Interviewer: The target is an XRE family transcriptional regulator from Bacteroidota: MPKQSSLLGTALRQQRESKKLLLRQVAAAIEVDTAFISKVERGEKRASKEQLRKLATVLDLTEPFLSKLWLADKLIETIKGEDQASEALKLAAKQLKQTI

The starting design is an 89-residue minibinder: SNKKYNKLFLKWIRKLVPIVKEYLKEEKEAKKKYGKILKEGKISKKEVIKQYDKEVDKIAEELDDSLENAKEEYQEEMAKEKKKEAAAQ

Backbone model:
């Protein structure tokens, strides 16, 4: 099973476990199946913005916090697979800082 | 050469910033729009949230599509450049 590195998924799992909630309890609360929550936590499925809003409520997190991680995950996935992607991203961020 | 590849990579990375900025702008505008609709009181809060969610999910889909399109263009340009360099040998 390919492990997906997911900032959103990790944060969701940590909060769910700290609240001692089961996957099925979160899934029921936001009206999705349990497999979907499990896959989102592992970074294998991309939650919709509606689902982020509902997850924030169920897990006592904020929508802005989850949206930030959700966006970061997409950007990381977009650059994933490029040689030295992390070093190239550092260079690009430096250049963008100079123009922004 | 690495110079040409770095130029294509930076071109792609520079495209990502306006794509993300447009998403953030559209999300902010949607929040403002539906906040106003909610204050007007012409439709229920439940219906406002439903319409807001639908609009923001469309905006999010456009972000994802734009990021994928920019990546595909970059990959095509890189493949073409690598082919061009191989043919020059």
């Amino acid at each position: 099973m390919p492990k997906q590195s997911s900032l959103l998924g990790t944060a969701l799992r940590q909060q769910r476990e700290s609240k001692k909630l089961l996957l099925r309890q979160v899934a029921a609360a936001i009206e999705v199946d349990t497999a979907f929550i499990s896959k989102v936590e592992r970074g294998e499925k991309r939650a919709s913005k509606e689902q982020l809003r509902k997850l924030a409520t169920v897990l006592d997190l904020t929508e802005p916090f989850l949206s930030k991680l959700w966006l970061a995950d997409k950007l990381i996935e977009t650059i994933k697979g490029e040689d030295q992607a992390s070093e190239a991203l550092k260079l690009a961020a430096k250049q963008l800082k100079q123009t922004i | 050469s690495n110079k040409k590849y770095n130029k294509l990579f930076l071109k792609w990375i520079r495209k990502l910033v306006p794509i993300v900025k447009e998403y953030l702008k559209e999300e902010k505008e949607a929040k403002k729009k539906y906040g106003k609709i909610l204050k007007e009181g012409k439709i229920s809060k439940k219906e406002v949230i439903k319409q807001y969610d639908k609009e923001v999910d469309k905006i999010a889909e456009e972000l994802d599509d734009s990021l994928e399109n920019a990546k595909e263009e970059y990959q095509e340009e890189m493949a073409k450049e690598k082919k061009k360099e191989a043919a020059a040998q």

Where do they meet?

Designer: Two binder helices lie against a mostly helical target surface. It has a charged patch around K49, E50 and R53, a middle stretch including W70, K74 and L75, and a largely nonpolar run from A88 to I100. All structures and outcomes here are computed, with no measurement behind them.

Interviewer: Start with K to F at position 21 and D to Y at position 57. Binder K21 rests on target I100, and D57 hydrogen-bonds to the backbone of target K49 and E50. What happens to binding?

Designer: It is predicted to fall sharply. No reliable bound arrangement emerges, so there are no new contacts to read. Either ring may be too bulky.

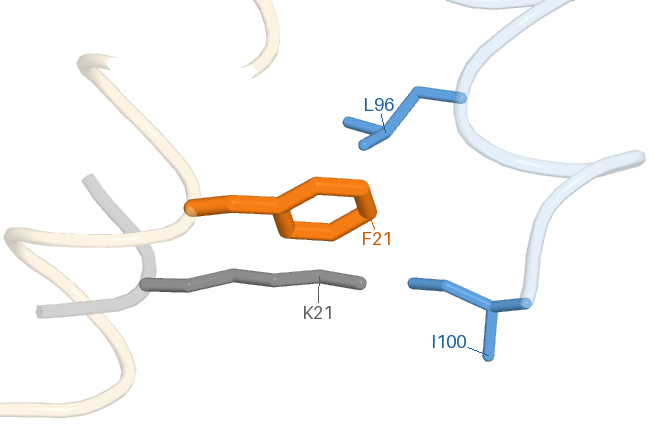
K to F at position 21 near target L96 and I100, with the old side chain gray, the new one orange and target residues blue. Each close-up shows one of several predicted models, with close polar atoms joined by dashes; the text follows the consensus of the predictions, so the two can differ.

Interviewer: Suppose we try Y to H at position 23 and E to K at position 68. Y23 hydrogen-bonds to target K49 and leans on W70, while E68 forms a salt bridge with target K74. An upgrade?

Designer: No, a predicted downgrade. H23 only grazes those partners, and K68 holds none. Histidine probably lacks the reach, and a lysine cannot pair with another lysine.

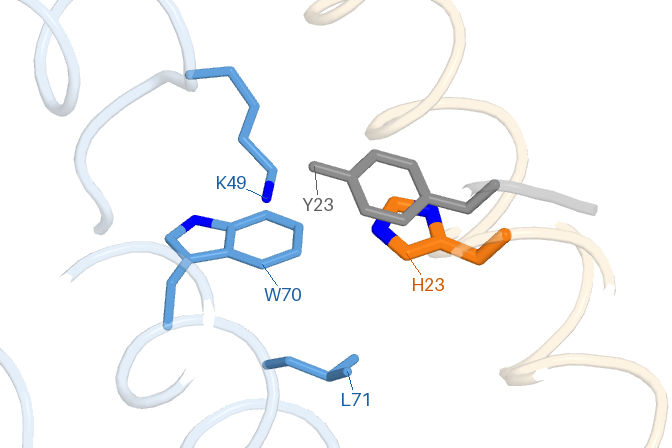
Y to H at position 23, with target K49, W70 and L71.

Interviewer: Take F to L at position 9 and V to Y at position 56. F9 sits against target A88, and V56 brushes target K49. Bad news?

Designer: Yes, predicted binding suffers badly. L9 shifts to target Q84. Y56 presses against K49, and binder Y23 loses its hydrogen bond there, which suggests crowding.

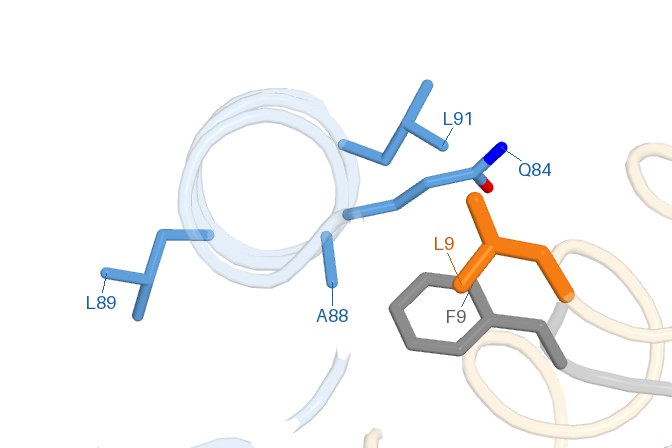
F to L at position 9, with target Q84, A88, L89 and L91.

Interviewer: Now pair F to L at position 9, again by target A88, with Y to I at position 52, which skims target E63. Would the grip loosen?

Designer: Yes, greatly, in the model. L9 touches target E82, Q84 and A88, but I52 has no lasting partner and binder Y23 leaves target W70. Both leucine mutants fare poorly, hinting that position 9 prefers a broad ring, though neither isolates it.

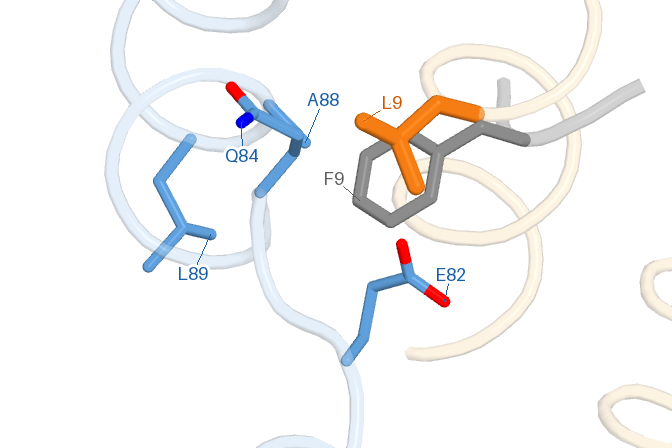
F to L at position 9, with target E82, Q84, A88 and L89.

Interviewer: Next come V to A at position 56 and A to G at position 60. V56 brushes target K49, and A60 contacts K49 and W70. Is the association less stable?

Designer: No, it is predicted to be more stable, and this mutant becomes the current lead. Both new residues hardly reach the target, while binder D53 gains packing against target R53. Smaller side chains may let the helix settle closer, despite glycine's usual cost to a helix.

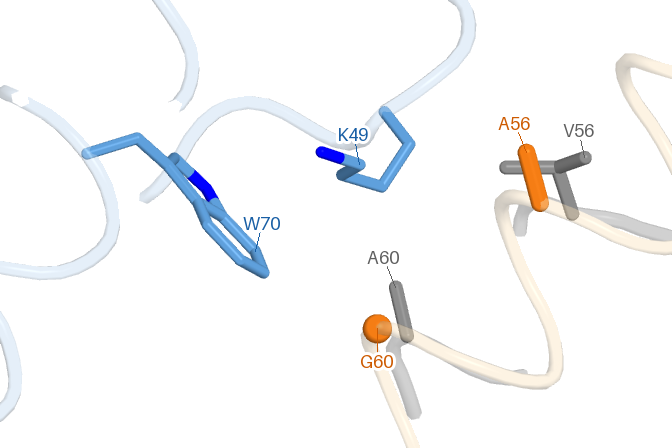
A to G at position 60 and V to A at position 56, with target K49 and W70.

Interviewer: Consider K to A at position 21 and D to N at position 57. K21 now just skims target L96, T99 and I100. D57 bonds to the target's K49 and E50 backbone, close to E50's negative charge. True or false: binding strengthens?

Designer: True, predicted binding improves, and both substitutions join the current lead. A21 stays peripheral. N57 keeps the backbone bonds and adds a hydrogen bond to E50. A neutral amide of the same size plausibly relieves repulsion, though alanine may contribute too.

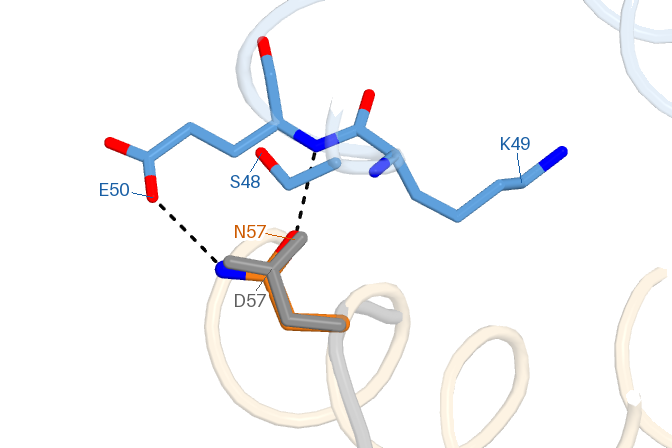
D to N at position 57, with target S48, K49 and E50.

Interviewer: Try D to W at position 64 and K to H at position 71. D64 salt-bridges target R46 and touches K74, while K71 bonds to the backbone of target E77 and T78. What is the consequence?

Designer: Much weaker predicted binding. W64 lies against target R46, W70 and K74, but the salt bridge is gone, and H71 makes neither backbone bond. Extra packing apparently cannot replace those polar links.

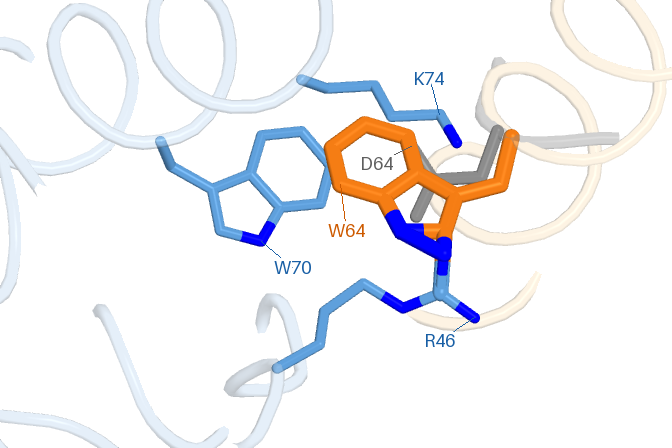
D to W at position 64, with target R46, W70 and K74.

Interviewer: Would I to L at position 13 with N to Q at position 57 be an upgrade? I13 touches target A88, and N57 has its bonds to target K49 and E50.

Designer: No, a large predicted downgrade. L13 keeps A88 and adds target L91, but Q57 loses its hydrogen bonds. One extra carbon probably puts the amide out of position.

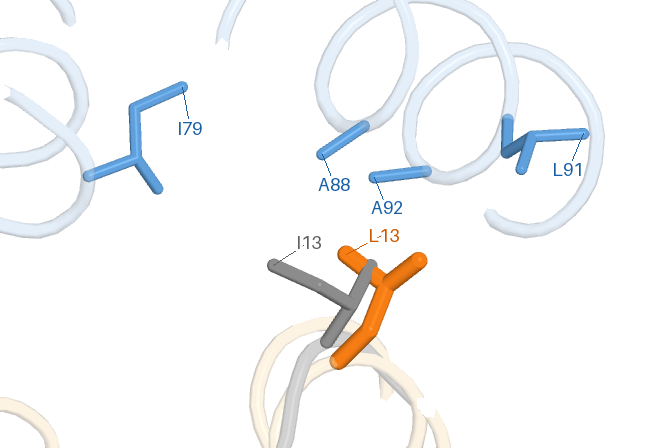
I to L at position 13, with target I79, A88, L91 and A92.

Interviewer: Is L to Y at position 16 with A to V at position 21 bad news? L16 grazes target T78 and I79, and A21 skims target L96, T99 and I100.

Designer: Yes, predicted binding suffers. Y16 meets target L75 and hydrogen-bonds to T78, and V21 reaches T99, but binder K71 loses its bond to target E77. The added bulk may disturb existing contacts.

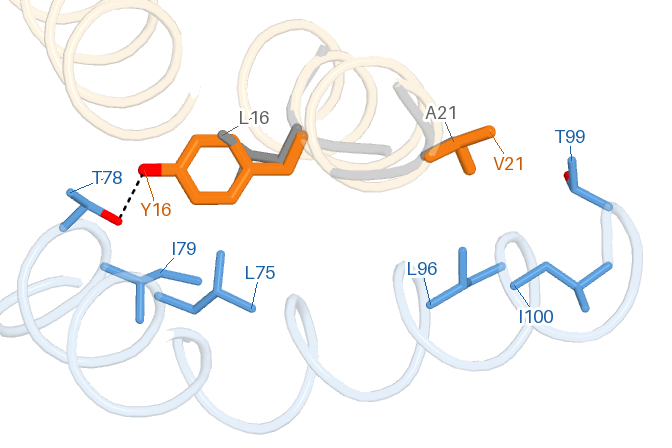
L to Y at position 16 and A to V at position 21, with target L75, T78, I79, L96, T99 and I100.

Interviewer: Take N to T at position 57, by target K49 and E50, and Y to R at position 74. Y74 lies against target E82 and hydrogen-bonds to it. Does the grip loosen?

Designer: Yes, it is expected to loosen considerably. T57 keeps only the E50 backbone bond. R74 salt-bridges E82, but binder F9 and W12 lose contact with that residue. The new charge pair seems insufficient to cover those losses.

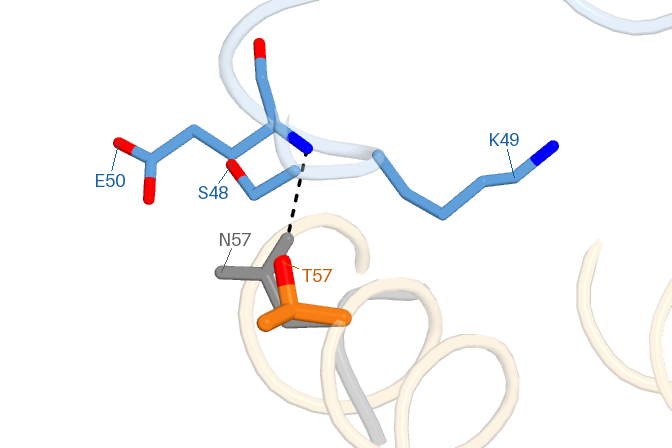
N to T at position 57, with target S48, K49 and E50.

Interviewer: What about K to R at position 50 and G to A at position 60? Binder K50 has no regular partner, and G60 lies lightly by target K49 and W70. Less stable?

Designer: Yes, the modelled association is less stable. R50 stays uninvolved. A60 contacts K49 and W70 again, while binder Y23 loses its packing on K49. Even a methyl group may act as a wedge here.

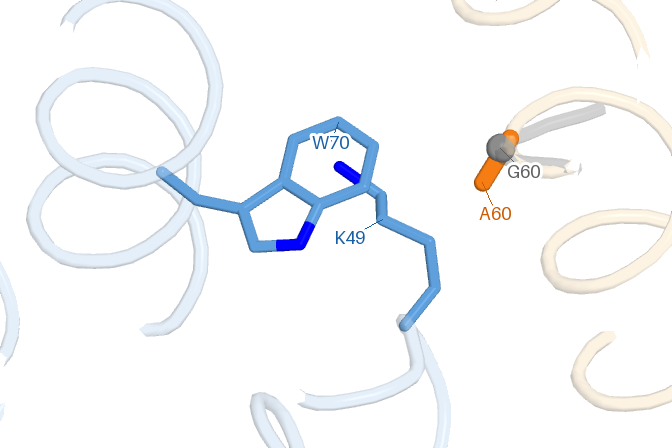
G to A at position 60, with target K49 and W70.

Interviewer: Now L to V at position 16, which grazes target T78 and I79, and D to N at position 64, which salt-bridges target R46. True or false: binding strengthens?

Designer: False, predicted binding gets far weaker. V16 drops out of contact. N64 still touches target R46 and K74, without the salt bridge. Beside two positive residues, the acid's charge is probably useful.

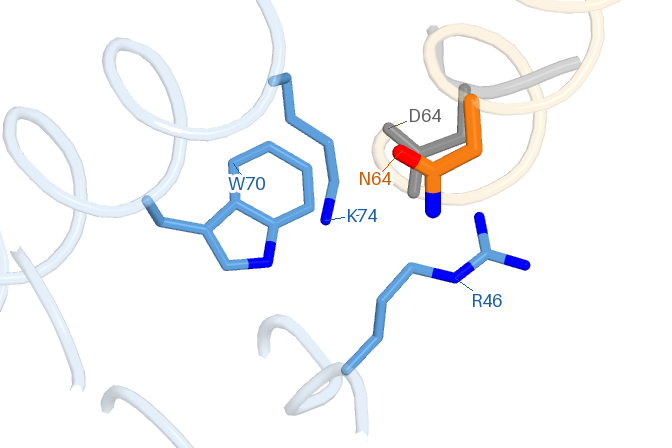
D to N at position 64, with target R46, W70 and K74.

Interviewer: Sum up A to Y at position 21 with Y to Q at position 23. A21 skims target L96, T99 and I100. Y23 bonds to target K49 and nestles against K49, W70 and L71.

Designer: Greatly reduced binding is predicted. Y21 finds no consistent partner, and Q23 merely brushes K49. Binder V20 picks up target L71, but that seems a poor replacement for the ring.

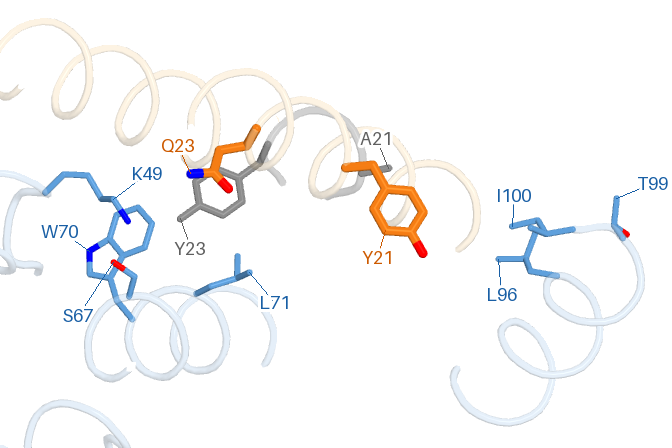
Y to Q at position 23 and A to Y at position 21, with target K49, S67, W70, L71, L96, T99 and I100.

Interviewer: Suppose we make D to H at position 53 and G to L at position 60. D53 salt-bridges target R53 beside E50, and G60 lies by target K49 and W70. An upgrade?

Designer: No, a steep predicted downgrade, with no dependable placement on the target. Leucine may not fit where glycine sits, and histidine gives up the negative charge.

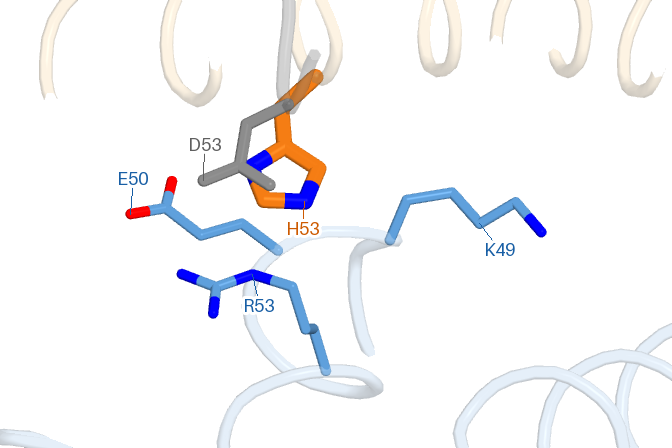
D to H at position 53, with target K49, E50 and R53.

Interviewer: Next, F to E at position 9 and N to W at position 57. F9 covers target E82, Q84 and A88, and N57 bonds to target K49 and E50. Bad news?

Designer: Yes, predicted binding suffers severely, and the bound arrangement is uncertain. An acid near E82 could be repelled, and tryptophan is probably too large for asparagine's role.

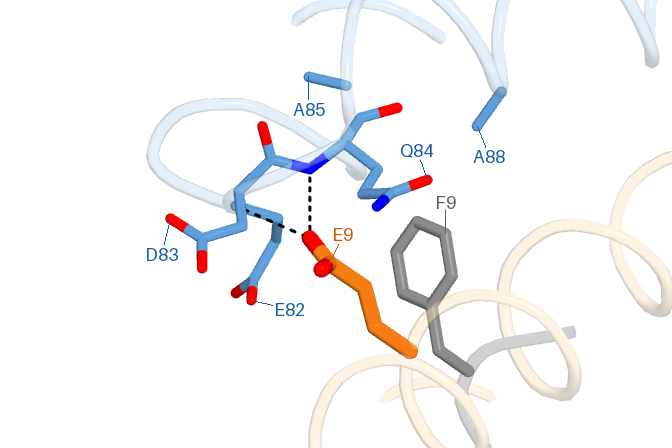
F to E at position 9, with target E82, D83, Q84, A85 and A88.

Interviewer: Would W to R at position 12 with Y to L at position 23 loosen the grip? W12 spans target T78, I79 and E82, and Y23 engages target K49, W70 and L71.

Designer: Yes, by a wide margin in the prediction. R12 keeps only T78, and L23 only L71. Binder K31 also loses a salt bridge to target E63. Each ring seems to cover more than its replacement can.

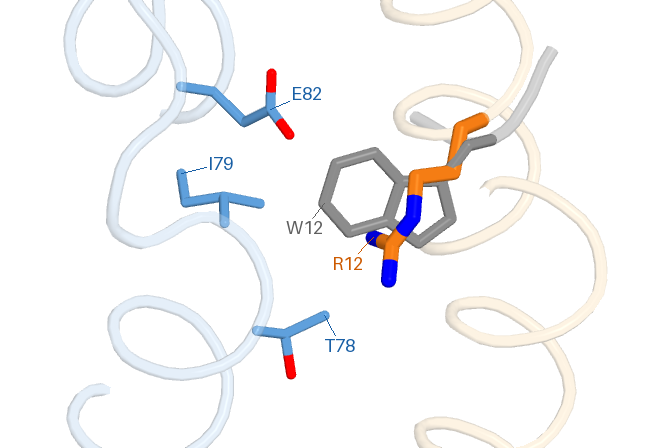
W to R at position 12, with target T78, I79 and E82.

Interviewer: Take D to Q at position 53, the partner of target R53, and L to Y at position 67, which rests on target K74 and L75. Less stable?

Designer: Yes, far less stable by prediction, with no trustworthy complex to inspect. The missing charge or an oversized ring could be responsible.

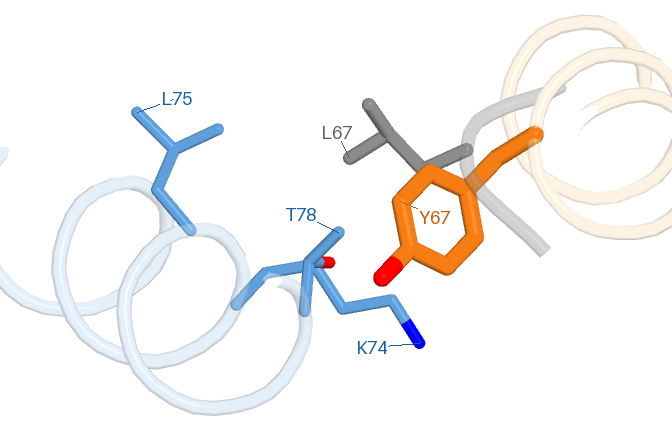
L to Y at position 67, overlaid on the earlier design's pose, with target K74, L75 and T78.

Interviewer: Try E to L at position 68 and K to R at position 82. E68 salt-bridges target K74, and binder K82 has no regular partner. True or false: binding strengthens?

Designer: False, predicted binding is essentially unchanged, and the current lead stays. Neither new residue keeps in touch with the target. That bridge looks dispensable, so the earlier loss with K68 may reflect its positive charge or the accompanying H23.

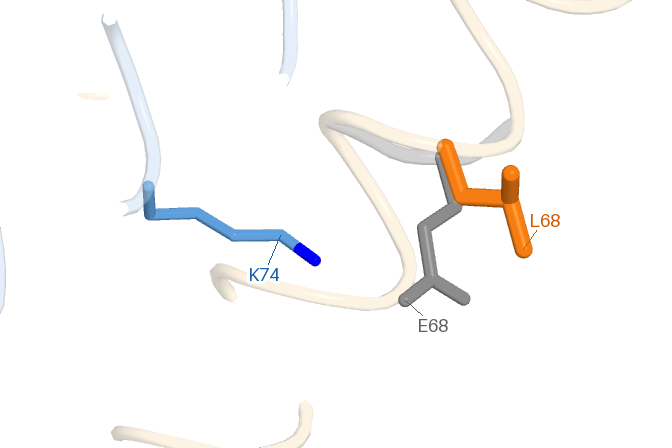
E to L at position 68, with target K74.

Interviewer: What follows from V to M at position 17 and D to Y at position 53? V17 fits against target A92, Q95 and L96, and D53 pairs with target R53.

Designer: Reduced predicted binding. Y53 touches target K49, E50, R53 and E63, hydrogen-bonding to E63, but M17 loses contact. The salt bridges from binder D53 and K31 also disappear, and these losses probably outweigh the ring's gains.

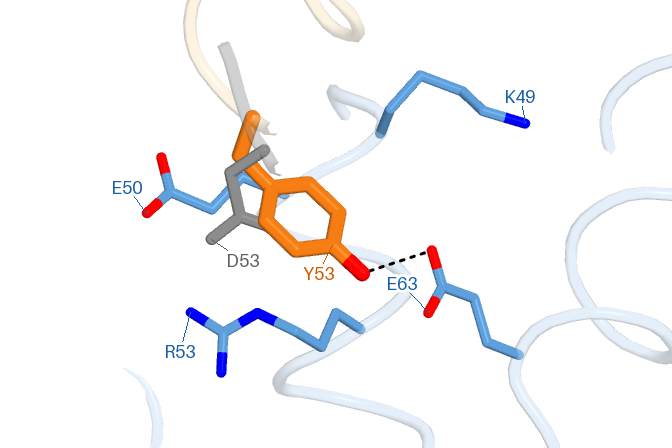
D to Y at position 53, with target K49, E50, R53 and E63.

Interviewer: Which design comes out best overall?

Designer: The one carrying A21, A56, N57 and G60. It is predicted to bind far better than the start, with a confidently modelled interface: SNKKYNKLFLKWIRKLVPIVAEYLKEEKEAKKKYGKILKEGKISKKEVIKQYDKEANKIGEELDDSLENAKEEYQEEMAKEKKKEAAAQ

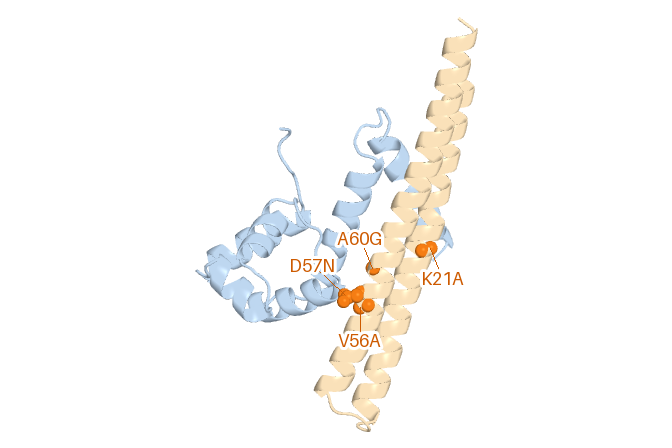
The final complex, with the target pale blue, the binder pale orange and side chains that differ from the start as orange spheres.

Interviewer: What does this target want from a binder?

Designer: Paired substitutions leave individual credit uncertain, but the predictions favor aromatic rings at binder positions 9, 12 and 74 around target E82, and tyrosine at 23 against target K49, W70 and L71. Aliphatic residues at 13, 17, 20, 63 and 67 supply further packing.

They favor acids at binder 53 and 64, facing target R53 and R46, a lysine at 71 reaching the target backbone, and a short neutral amide at 57 beside target E50. Binder E27 and K31 add salt bridges to target K49 and E63.

They also favor small residues at binder 21, 56 and 60. Avoid adding bulk there, removing the rings, or trading well-placed polar bonds for extra packing.